Client: The site I want to bind mixes exposed aromatic rings with polar amides, acids and several arginines. How does an antibody cover the greasy parts while satisfying the polar groups around them? The target is a DUF3263 domain-containing protein from Actinomycetes.

Target sequence: MDPTDLTILDFADRAPRSLGAREEAIRVELGMSPFRYYQKLNTLIDDPTALSHNPQLIRRLQRLRDARALGRDAG

Starting antibody Fv: VH: EVTLKESGPALVKPTQTLTLTCTFSGFSISSGFGLPGWIRQPPGKALEWLANIESSDDKYYNPSLKNRLTISKDTSKNQVVLTMTNMDPVDTATYYCARLDYGMRMVWGQGTMVTVSS VL: DIQMTQSPSSLSASVGDRVTITCLASEDIDGGLAWYQQKPGKAPKLLIYAASKLDSGVPSRFSGSGSGTDYTLTISSLQPEDFATYYCQQYWQEQLTFGGGTKVEIK

Folding the sequences together gives this model.
């Protein structure tokens, strides 16, 4: 995994739950748009290398994505 | 479940201003990724993106239509509103509210047909 | 903005045929591409996101591939319910753009 991938995973682990705060933090801390961040994050959460590196985080992010797809996200 | 519903007039006269409202549920503006944006499709033609708005209130517009479009949000009503000025018969289309979700997948409303004629 | 050139604009095929639809981006979009199926009178339905990932419930006969500027949707064995128009869409930039569409007709 390259340094950008590790930075994205580290951010995802600690990201604000509020949409507004999360989008601001993405722009300020990562220097990228929310669109770019989620594109890269969703590639990483399906990557076996990322799963091997941090299985607990990746499985949590996969569950969050799947909960949003079913409309069950509490926020 | 995430739902998106478009509302607005079915018929608009040339030169009038169109106002469309997207009412959404199943997520809040304070959570999840992205807010609903707008896409249109003239009968028998390709899809055309119009506008997006972020929770930070940053706004993005189709460059060819930028001078005619305004997008806004109302967090208390779970609504995103599109205004398009100086309507013309070529703007006759189905207008969709659509949102990229947390997984970067687009969820679409059912669409609302807007006809521009005298 | 990023222009998406989709080809062919239409095609006719028989049940069981392999169908390939292509999308060419005017610049590198690094896999930020989705494919949609649209039937008459309906909103578009997501098939593929991130160039190659099937949306939940999409039959495995649909697949996406490509990188950089060149992307492909493949239907490995065309079924009668696959009569529809297909669109690619880039979301590499916030100013989204769609391909012109490909109408697939079943013989």
């Amino acid at each position: 995994m390259d340094p950008t991938d590790l930075t994205i995973l580290d951010f995802a682990d600690r990201a604000p739950r509020s949409l507004g705060a999360r989008e601001e933090a993405i722009r300020v801390e990562l220097g990228m748009s929310p669109f770019r961040y989620y594109q890269k994050l969703n590639t990483l959460i399906d990557d076996p290398t990322a799963l091997s590196h941090n299985p607990q985080l990746i499985r949590r992010l996969q569950r969050l994505r799947d909960a949003r797809a079913l409309g069950r996200d509490a926020g | 479940e995430v739902t998106l519903k478009e509302s607005g007039p079915a018929l608009v006269k040339p030169t009038q201003t169109l106002t469309l409202t997207c009412t959404f549920s199943g997520f809040s503006i304070s959570s999840g990724f992205g807010l609903p944006g707008w896409i249109r499709q003239p009968p028998g033609k390709a899809l055309e993106w119009l506008a997006n708005i972020e929770s930070s209130d940053d706004k993005y517009y189709n460059p060819s239509l930028k001078n005619r479009l305004t997008i806004s949000k109302d967090t208390s009503k779970n609504q995103v509103v599109l205004t398009m000025t100086n309507m013309d018969p070529v703007d006759t289309a189905t207008y969709y509210c659509a949102r990229l979700d947390y997984g970067m997948r687009m969820v679409w409303g059912q669409g609302t047909m807007v006809t521009v004629s005298s | 903005d990023i222009q998406m050139t989709q080809s062919p604009s239409s095609l006719s095929a028989s049940v069981g045929d392999r169908v390939t639809i292509t999308c060419l981006a005017s610049e590198d979009i690094d896999g930020g591409l989705a494919w949609y199926q649209q039937k008459p009178g309906k909103a578009p339905k997501l098939l593929i996101y991130a160039a190659s990932k099937l949306d939940s419930g999409v039959p495995s006969r649909f697949s996406g591939s490509g990188s950089g500027t060149d992307y492909t949707l493949t239907i490995s064995s065309l079924q009668p319910e696959d009569f529809a128009t297909y669109y690619c869409q880039q979301y590499w930039q916030e100013q989204l753009t769609f391909g012109g569409g490909t109408k697939v007709e079943i013989k």

Consultant: We can follow that through the mutations, bearing in mind that every structure and binding outcome here is computed, with no experiment behind it. Binder residues carry a VH or VL label, and residues without one are the target's. Numbering runs sequentially along each chain and follows no antibody scheme.

Client: The first candidate changes VL lysine 53 to glutamine and VL tryptophan 92 to threonine. What happens?

Consultant: VL Lys53 forms a salt bridge with Asp46. VL Trp92 lies against Arg36 and Gln39, and its backbone hydrogen-bonds to Arg36. Predicted binding is much weaker than for the starting design, which remains the running best. No reliable pose emerges, so there are no new contacts to read. Losing a charge pair and a broad ring together may be the cause, but their shares cannot be separated.

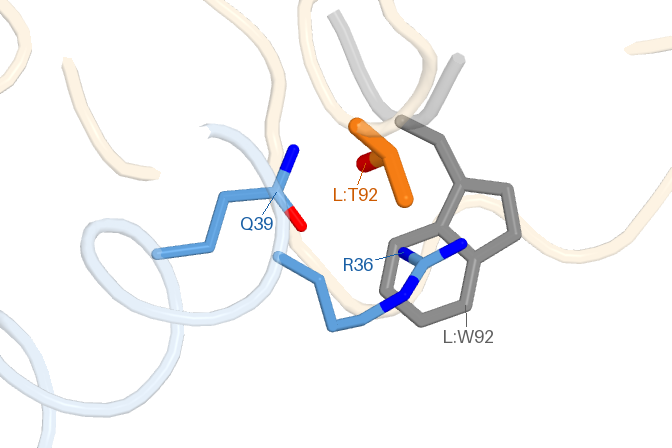
VL tryptophan 92 to threonine is overlaid on the earlier pose near Arg36 and Gln39, with the old side chain gray, the new one orange and target residues blue. Dashes in these pictures mark polar contacts in a single prediction; a bond that most other predictions lack is treated as absent in the text.

Client: What about VH glutamate 54 to lysine with VH tyrosine 102 to phenylalanine?

Consultant: VH Glu54 in CDR-H2 pairs with Arg27, though it also sits near the like charge of Glu23. VH Tyr102 in CDR-H3 touches Tyr38, Leu64, Arg65 and Arg68, and its backbone bonds to Asn42. This pair makes predicted binding far weaker and is dropped. The binder cannot be placed with confidence. A lysine facing Arg27 could turn attraction into repulsion, although the missing tyrosine hydroxyl may also matter.

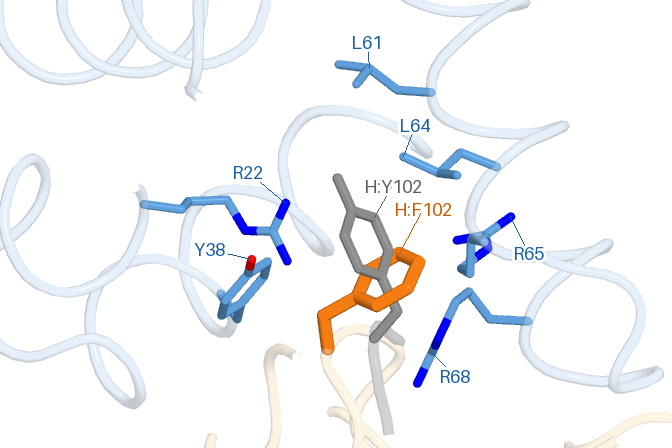
VH tyrosine 102 to phenylalanine is overlaid on the earlier pose beside Tyr38, Leu64, Arg65 and Arg68.

Client: And VL glycine 32 to glutamine, by itself?

Consultant: VL Gly32, in CDR-L1, has no steady contact with the target. Predicted binding is stronger, and this candidate becomes the running best. The glutamine rests against Gln39 and hydrogen-bonds to Thr43, while VL Trp92 gives up its packing against Gln39. An amide on a flexible arm probably suits this polar stretch of helix, which glycine has no side chain to reach.

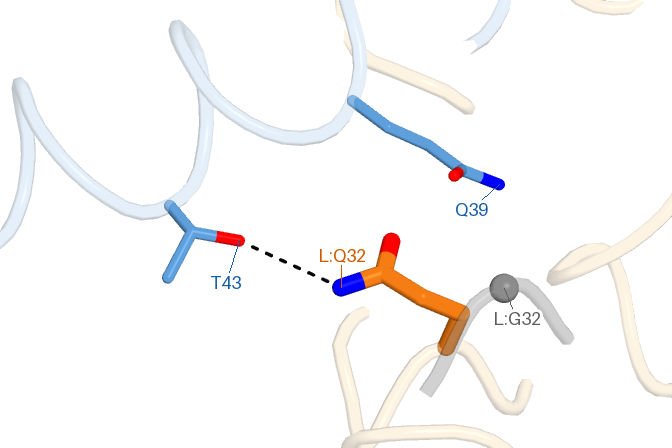
VL glycine 32 to glutamine is shown with Gln39 and Thr43.

Client: How do VH phenylalanine 33 to methionine and VH leucine 35 to glutamine fare?

Consultant: Both sit in CDR-H1, where VH Phe33 contacts Phe35 and Tyr38, and VH Leu35 also meets the target's Phe35. The result is weaker predicted binding, so neither is kept. The methionine touches Leu19, Tyr38 and Arg68 but leaves Phe35, which the glutamine still contacts. A backbone bond between VH Glu1 and Leu70 also disappears. The aromatic patch plausibly prefers a ring and a hydrocarbon to a flexible chain and an amide.

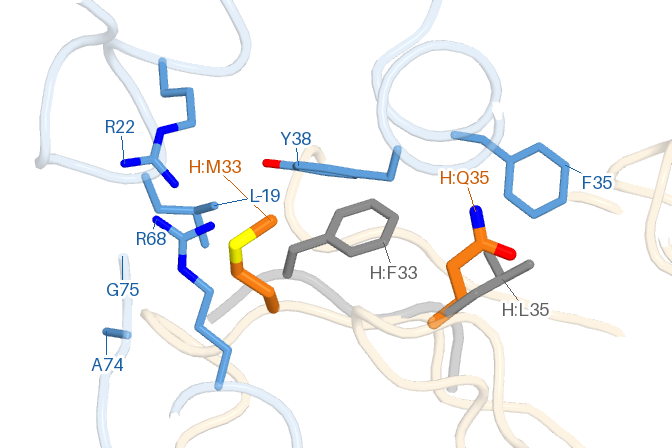
VH phenylalanine 33 to methionine and VH leucine 35 to glutamine appear with Leu19, Phe35, Tyr38 and Arg68.

Client: Suppose the mutations are VH phenylalanine 33 to tyrosine and VL tryptophan 92 to valine.

Consultant: VH Phe33 covers Phe35 and Tyr38, while VL Trp92 leans on Arg36 and bonds through its backbone to Arg36 and Gln39. Predicted binding comes out weaker, and the running best stands. In a shifted pose, the tyrosine keeps the aromatic contacts and adds Pro34, but the valine retains only the bond to Gln39. Losing Arg36 is a reasonable suspect, though contacts change elsewhere too and neither mutation is isolated.

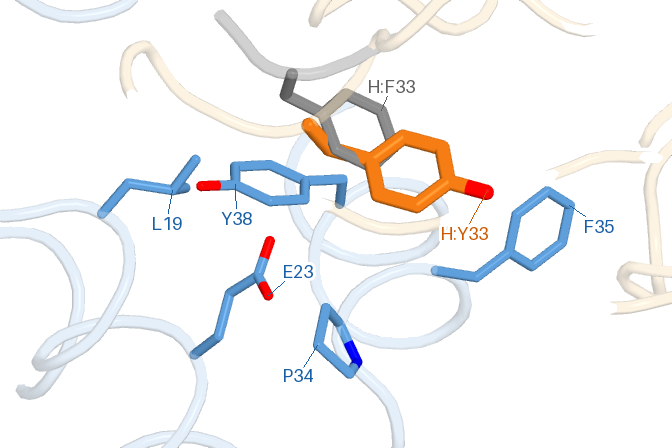
VH phenylalanine 33 to tyrosine is shown beside Pro34, Phe35 and Tyr38.

Client: What comes of VH aspartate 58 to glutamate with VL glutamine 32 to glycine?

Consultant: VH Asp58 has no consistent partner in the running best, whereas VL Gln32 engages Gln39 and Thr43. Binding is predicted to be weaker, so both existing residues stay. The glutamate only grazes Arg27, and the glycine hardly reaches Gln39, against which VL Trp92 packs again. Undoing the earlier gain at VL position 32 is the simplest explanation.

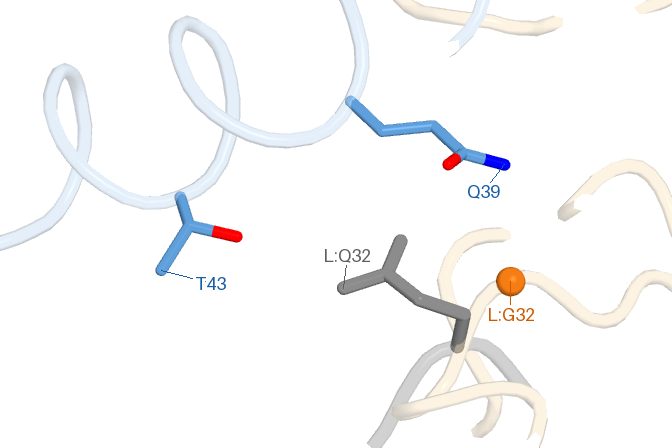
VL glutamine 32 to glycine appears with Gln39 and Thr43.

Client: And VH serine 31 to phenylalanine with VL lysine 53 to alanine?

Consultant: VH Ser31 brushes Leu19 and Ala74, and VL Lys53 rests against Asp46. Predicted binding is about the same, and the candidate is not carried forward. The phenylalanine settles on Leu19, while the alanine loses touch with the target. Elsewhere, the backbone of VH Gly32 gains a bond to Glu23. Gains may offset losses, or neither position may matter much.

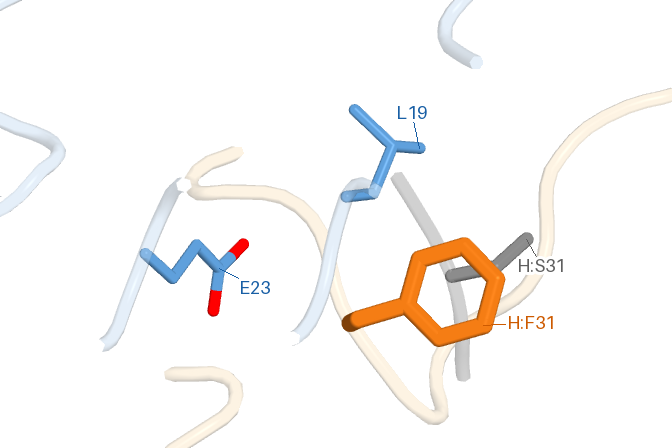
VH serine 31 to phenylalanine is shown near Leu19 and Glu23, with the old binder overlaid on the new pose.

Client: What about VH phenylalanine 33 to tryptophan and VL tryptophan 92 to tyrosine?

Consultant: The VH ring sits on Phe35 and Tyr38, and the VL residue on Arg36, with backbone bonds to Arg36 and Gln39. Together the mutations give stronger predicted binding, and both enter the running best. VH Trp33 covers the same aromatic pair, VL Tyr92 keeps the packing and backbone bond with Arg36, and VH Glu54 gains a hydrogen bond to the backbone of Phe35. The larger indole may fill the patch better while tyrosine still offers arginine a flat face, but the credit belongs to the pair.

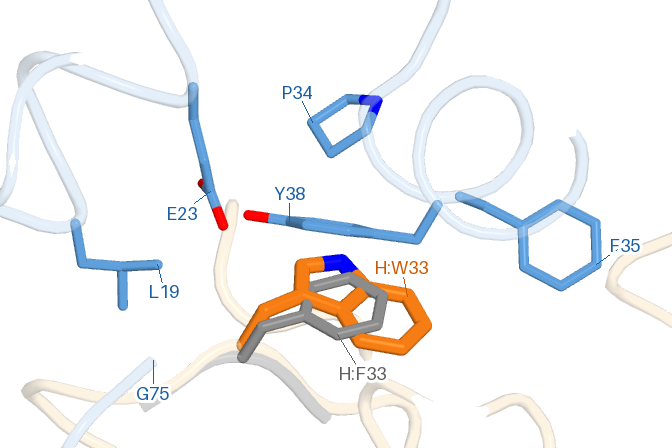
VH phenylalanine 33 to tryptophan is drawn with Pro34, Phe35 and Tyr38.

Client: How does a candidate with VH tryptophan 33 to tyrosine and VH tyrosine 102 to histidine compare?

Consultant: VH Trp33 contacts Phe35 and Tyr38. VH Tyr102 lies against Tyr38, Arg65 and Arg68, with its backbone bonded to Asn42. Predicted binding is much weaker, leaving the running best unchanged. The pose moves, VH Tyr33 finds no steady contact, and the histidine keeps only Tyr38. Salt bridges to Arg27 and Asp46 return, but apparently cannot make up for the lost packing and the bond to Asn42.

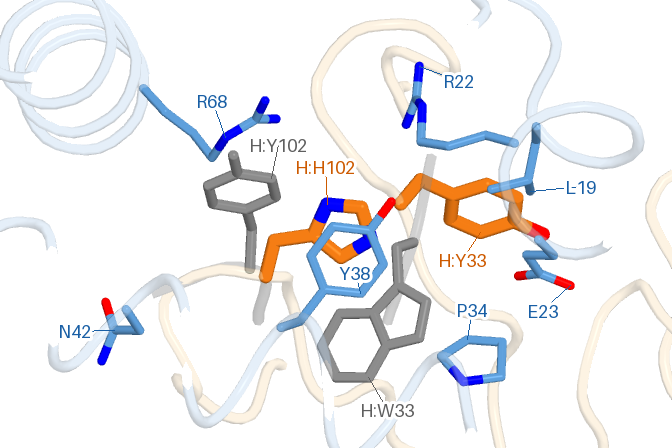
VH tyrosine 102 to histidine and VH tryptophan 33 to tyrosine appear with Pro34, Tyr38, Asn42 and Arg68.

Client: What does VH methionine 104 to glycine do alone?

Consultant: VH Met104, in CDR-H3, lies across Tyr38, Gln39 and Asn42. Without it predicted binding is far weaker, so methionine stays. The glycine makes no stable contact, and the binder shifts, taking VH Trp33 off Phe35 and VH Tyr102 off Arg65, although new polar contacts form with Glu23 and Arg36. The methionine likely anchors the loop against the helix, and glycine may also make the loop floppier.

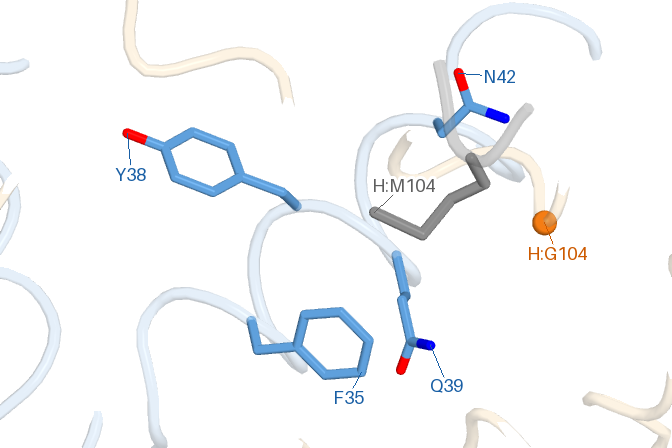
VH methionine 104 to glycine is shown with Phe35, Tyr38, Gln39 and Asn42.

Client: And VH serine 55 to glycine with VL tyrosine 91 to phenylalanine?

Consultant: VH Ser55 hydrogen-bonds to Glu23, and VL Tyr91 in CDR-L3 bonds through its backbone to Gln39. Much weaker predicted binding rules this candidate out. There is no trustworthy pose, and the earlier contacts do not explain so large a drop. Each mutation removes a hydroxyl, but phenylalanine could in principle keep the backbone bond.

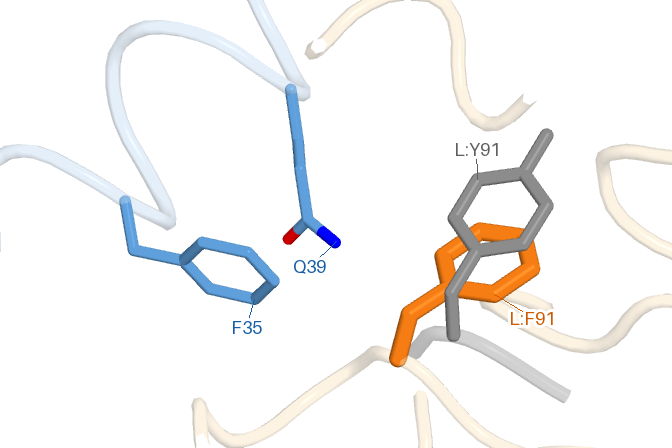
VL tyrosine 91 to phenylalanine is drawn near Phe35 and Gln39.

Client: What follows from VH aspartate 101 to tyrosine and VH glycine 103 to leucine?

Consultant: Both old residues only skim the target, VH Asp101 at Ala69 and VH Gly103 at Asn42 and Arg65. Predicted binding turns out far weaker, and neither mutation is kept. With the pose displaced, the tyrosine has no steady partner and the leucine meets Tyr38. VH Leu35 loses Phe35, VH Tyr102 loses Arg65, and VH Met104 loses Asn42. Added bulk on both sides of VH Tyr102 may crowd the loop.

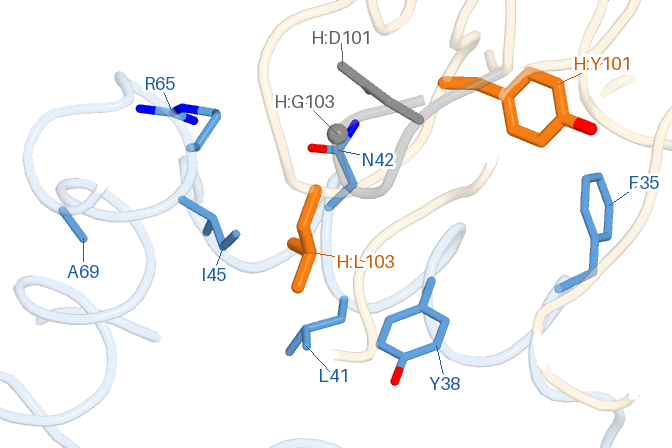
VH glycine 103 to leucine and VH aspartate 101 to tyrosine appear with Tyr38, Asn42, Arg65 and Ala69.

Client: How about VH tryptophan 33 to methionine with VH methionine 104 to threonine?

Consultant: VH Trp33 covers Phe35 and Tyr38, and VH Met104 spans Tyr38, Gln39 and Asn42. The running best holds, because predicted binding is much weaker. No dependable pose is available to inspect. Shrinking both side chains probably strips away packing around Tyr38, which would fit the earlier results at these positions.

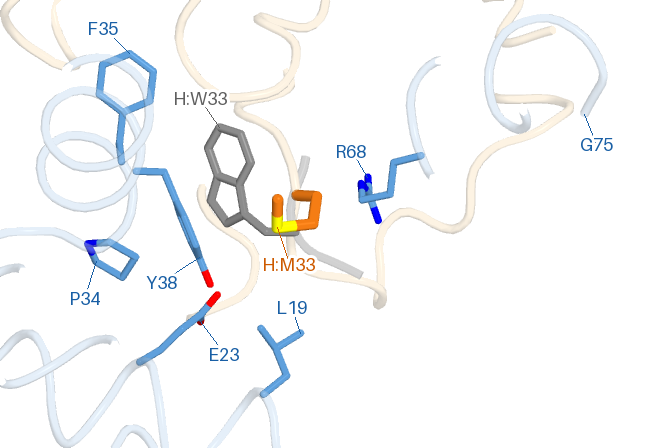
VH tryptophan 33 to methionine is shown beside Pro34, Phe35 and Tyr38.

Client: And VH tyrosine 102 to alanine with VH glycine 103 to isoleucine?

Consultant: VH Tyr102 contacts Tyr38, Arg65 and Arg68 and bonds to Asn42, while VH Gly103 just brushes Asn42 and Arg65. Predicted binding is stronger, making this the running best. The pose shifts, and the alanine keeps Tyr38 and the backbone bond to Asn42 while adding Leu70. The isoleucine takes over Arg65 and Arg68 and also reaches Leu70. VH Ser31 and VH Trp33 gain backbone-to-backbone bonds with Asp73 and Gly71, respectively, though the hydrogen bonds to Glu23 and Thr43 go.

Trimming one residue may make room for its neighbor to grow against the leucine and the arginines' hydrocarbon stems. That would fit the result with VH Leu103, which has tyrosines ahead of it in the loop, but neither mutation appears alone.

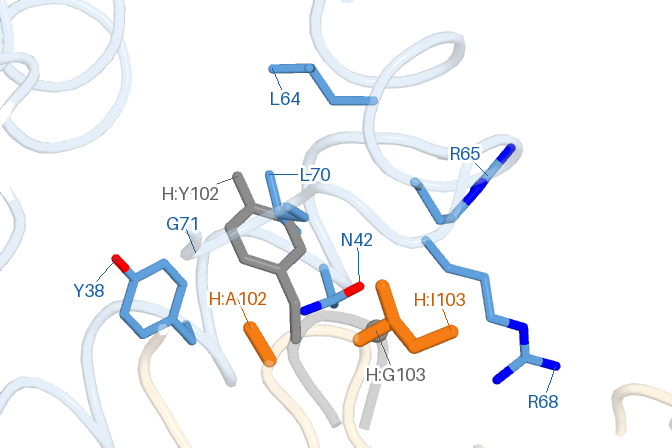
VH tyrosine 102 to alanine and VH glycine 103 to isoleucine are drawn with Tyr38, Asn42, Arg65, Arg68 and Leu70.

Client: What happens with VH serine 31 to isoleucine and VH glycine 32 to aspartate?

Consultant: VH Ser31 has that backbone bond to Asp73, and VH Gly32 lightly touches Leu19 and the loop from Gly71 to Asp73. These mutations leave predicted binding weaker and are set aside. Both new residues merely graze Leu19, and the aspartate also skims Arg68. The bonds to Asp73 and Gly71 vanish, as do a salt bridge from VH Asp101 to Arg68 and the contact of VH Ile103 with Leu70. Larger side chains here may keep the backbones from meeting.

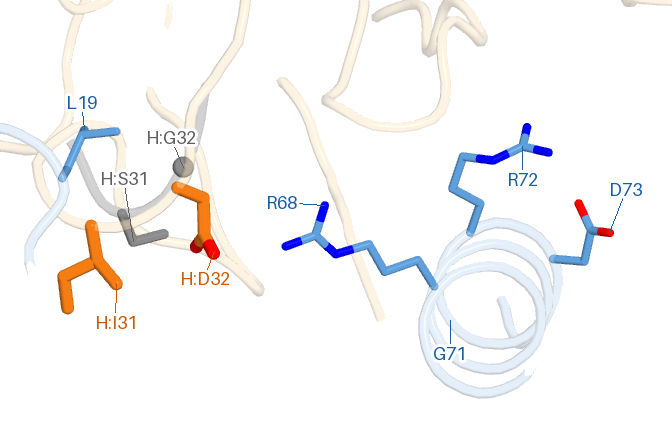
VH glycine 32 to aspartate and VH serine 31 to isoleucine appear with Leu19, Arg68, Gly71 and Asp73.

Client: Which design is best overall?

Consultant: It combines VL glycine 32 to glutamine, VL tryptophan 92 to tyrosine, VH phenylalanine 33 to tryptophan, VH tyrosine 102 to alanine and VH glycine 103 to isoleucine. Its predicted binding is much stronger than the starting design's, and its interface is modelled with confidence.

Final sequence: VH: EVTLKESGPALVKPTQTLTLTCTFSGFSISSGWGLPGWIRQPPGKALEWLANIESSDDKYYNPSLKNRLTISKDTSKNQVVLTMTNMDPVDTATYYCARLDAIMRMVWGQGTMVTVSS VL: DIQMTQSPSSLSASVGDRVTITCLASEDIDGQLAWYQQKPGKAPKLLIYAASKLDSGVPSRFSGSGSGTDYTLTISSLQPEDFATYYCQQYYQEQLTFGGGTKVEIK

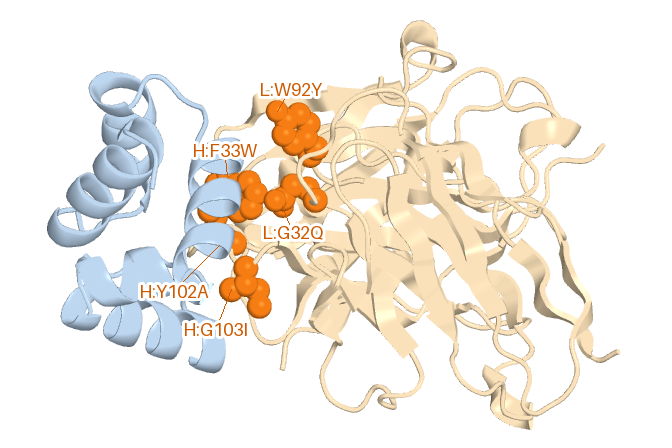
The whole final complex shows the target in pale blue and the binder in pale orange, with side chains that differ from the start as orange spheres.

Client: So what does this target want from a binder?

Consultant: The predictions favor hydrophobic cover over Phe35 and Tyr38, supplied by a large ring at VH position 33, by VH Leu35 and VH Leu100, and by the long side chain of VH Met104. They favor a small residue at VH position 102 paired with a branched hydrophobic one at 103, facing Arg65, Arg68 and Leu70. On VL, they favor glutamine at position 32 against Gln39 and an aromatic ring at 92 against Arg36. The evidence is cleanest for VH Met104 and VL Gln32, since those positions each change alone.

Around that core, the best model has backbone bonds to Arg36, Gln39 and Asn42, and complementary charges: VH Asp58 with Arg27, VH Asp101 with Arg68, and VL Lys53, which seems more dispensable, with Asp46. The predictions argue against shortening VH Met104. More tentatively, because the mutations come in pairs, they disfavor removing the rings at VH 33 or VL 92, placing a positive charge at VH 54, stripping the hydroxyls from VH Ser55 and VL Tyr91 together, enlarging both VH 31 and 32, and making VH 101 through 103 all bulky.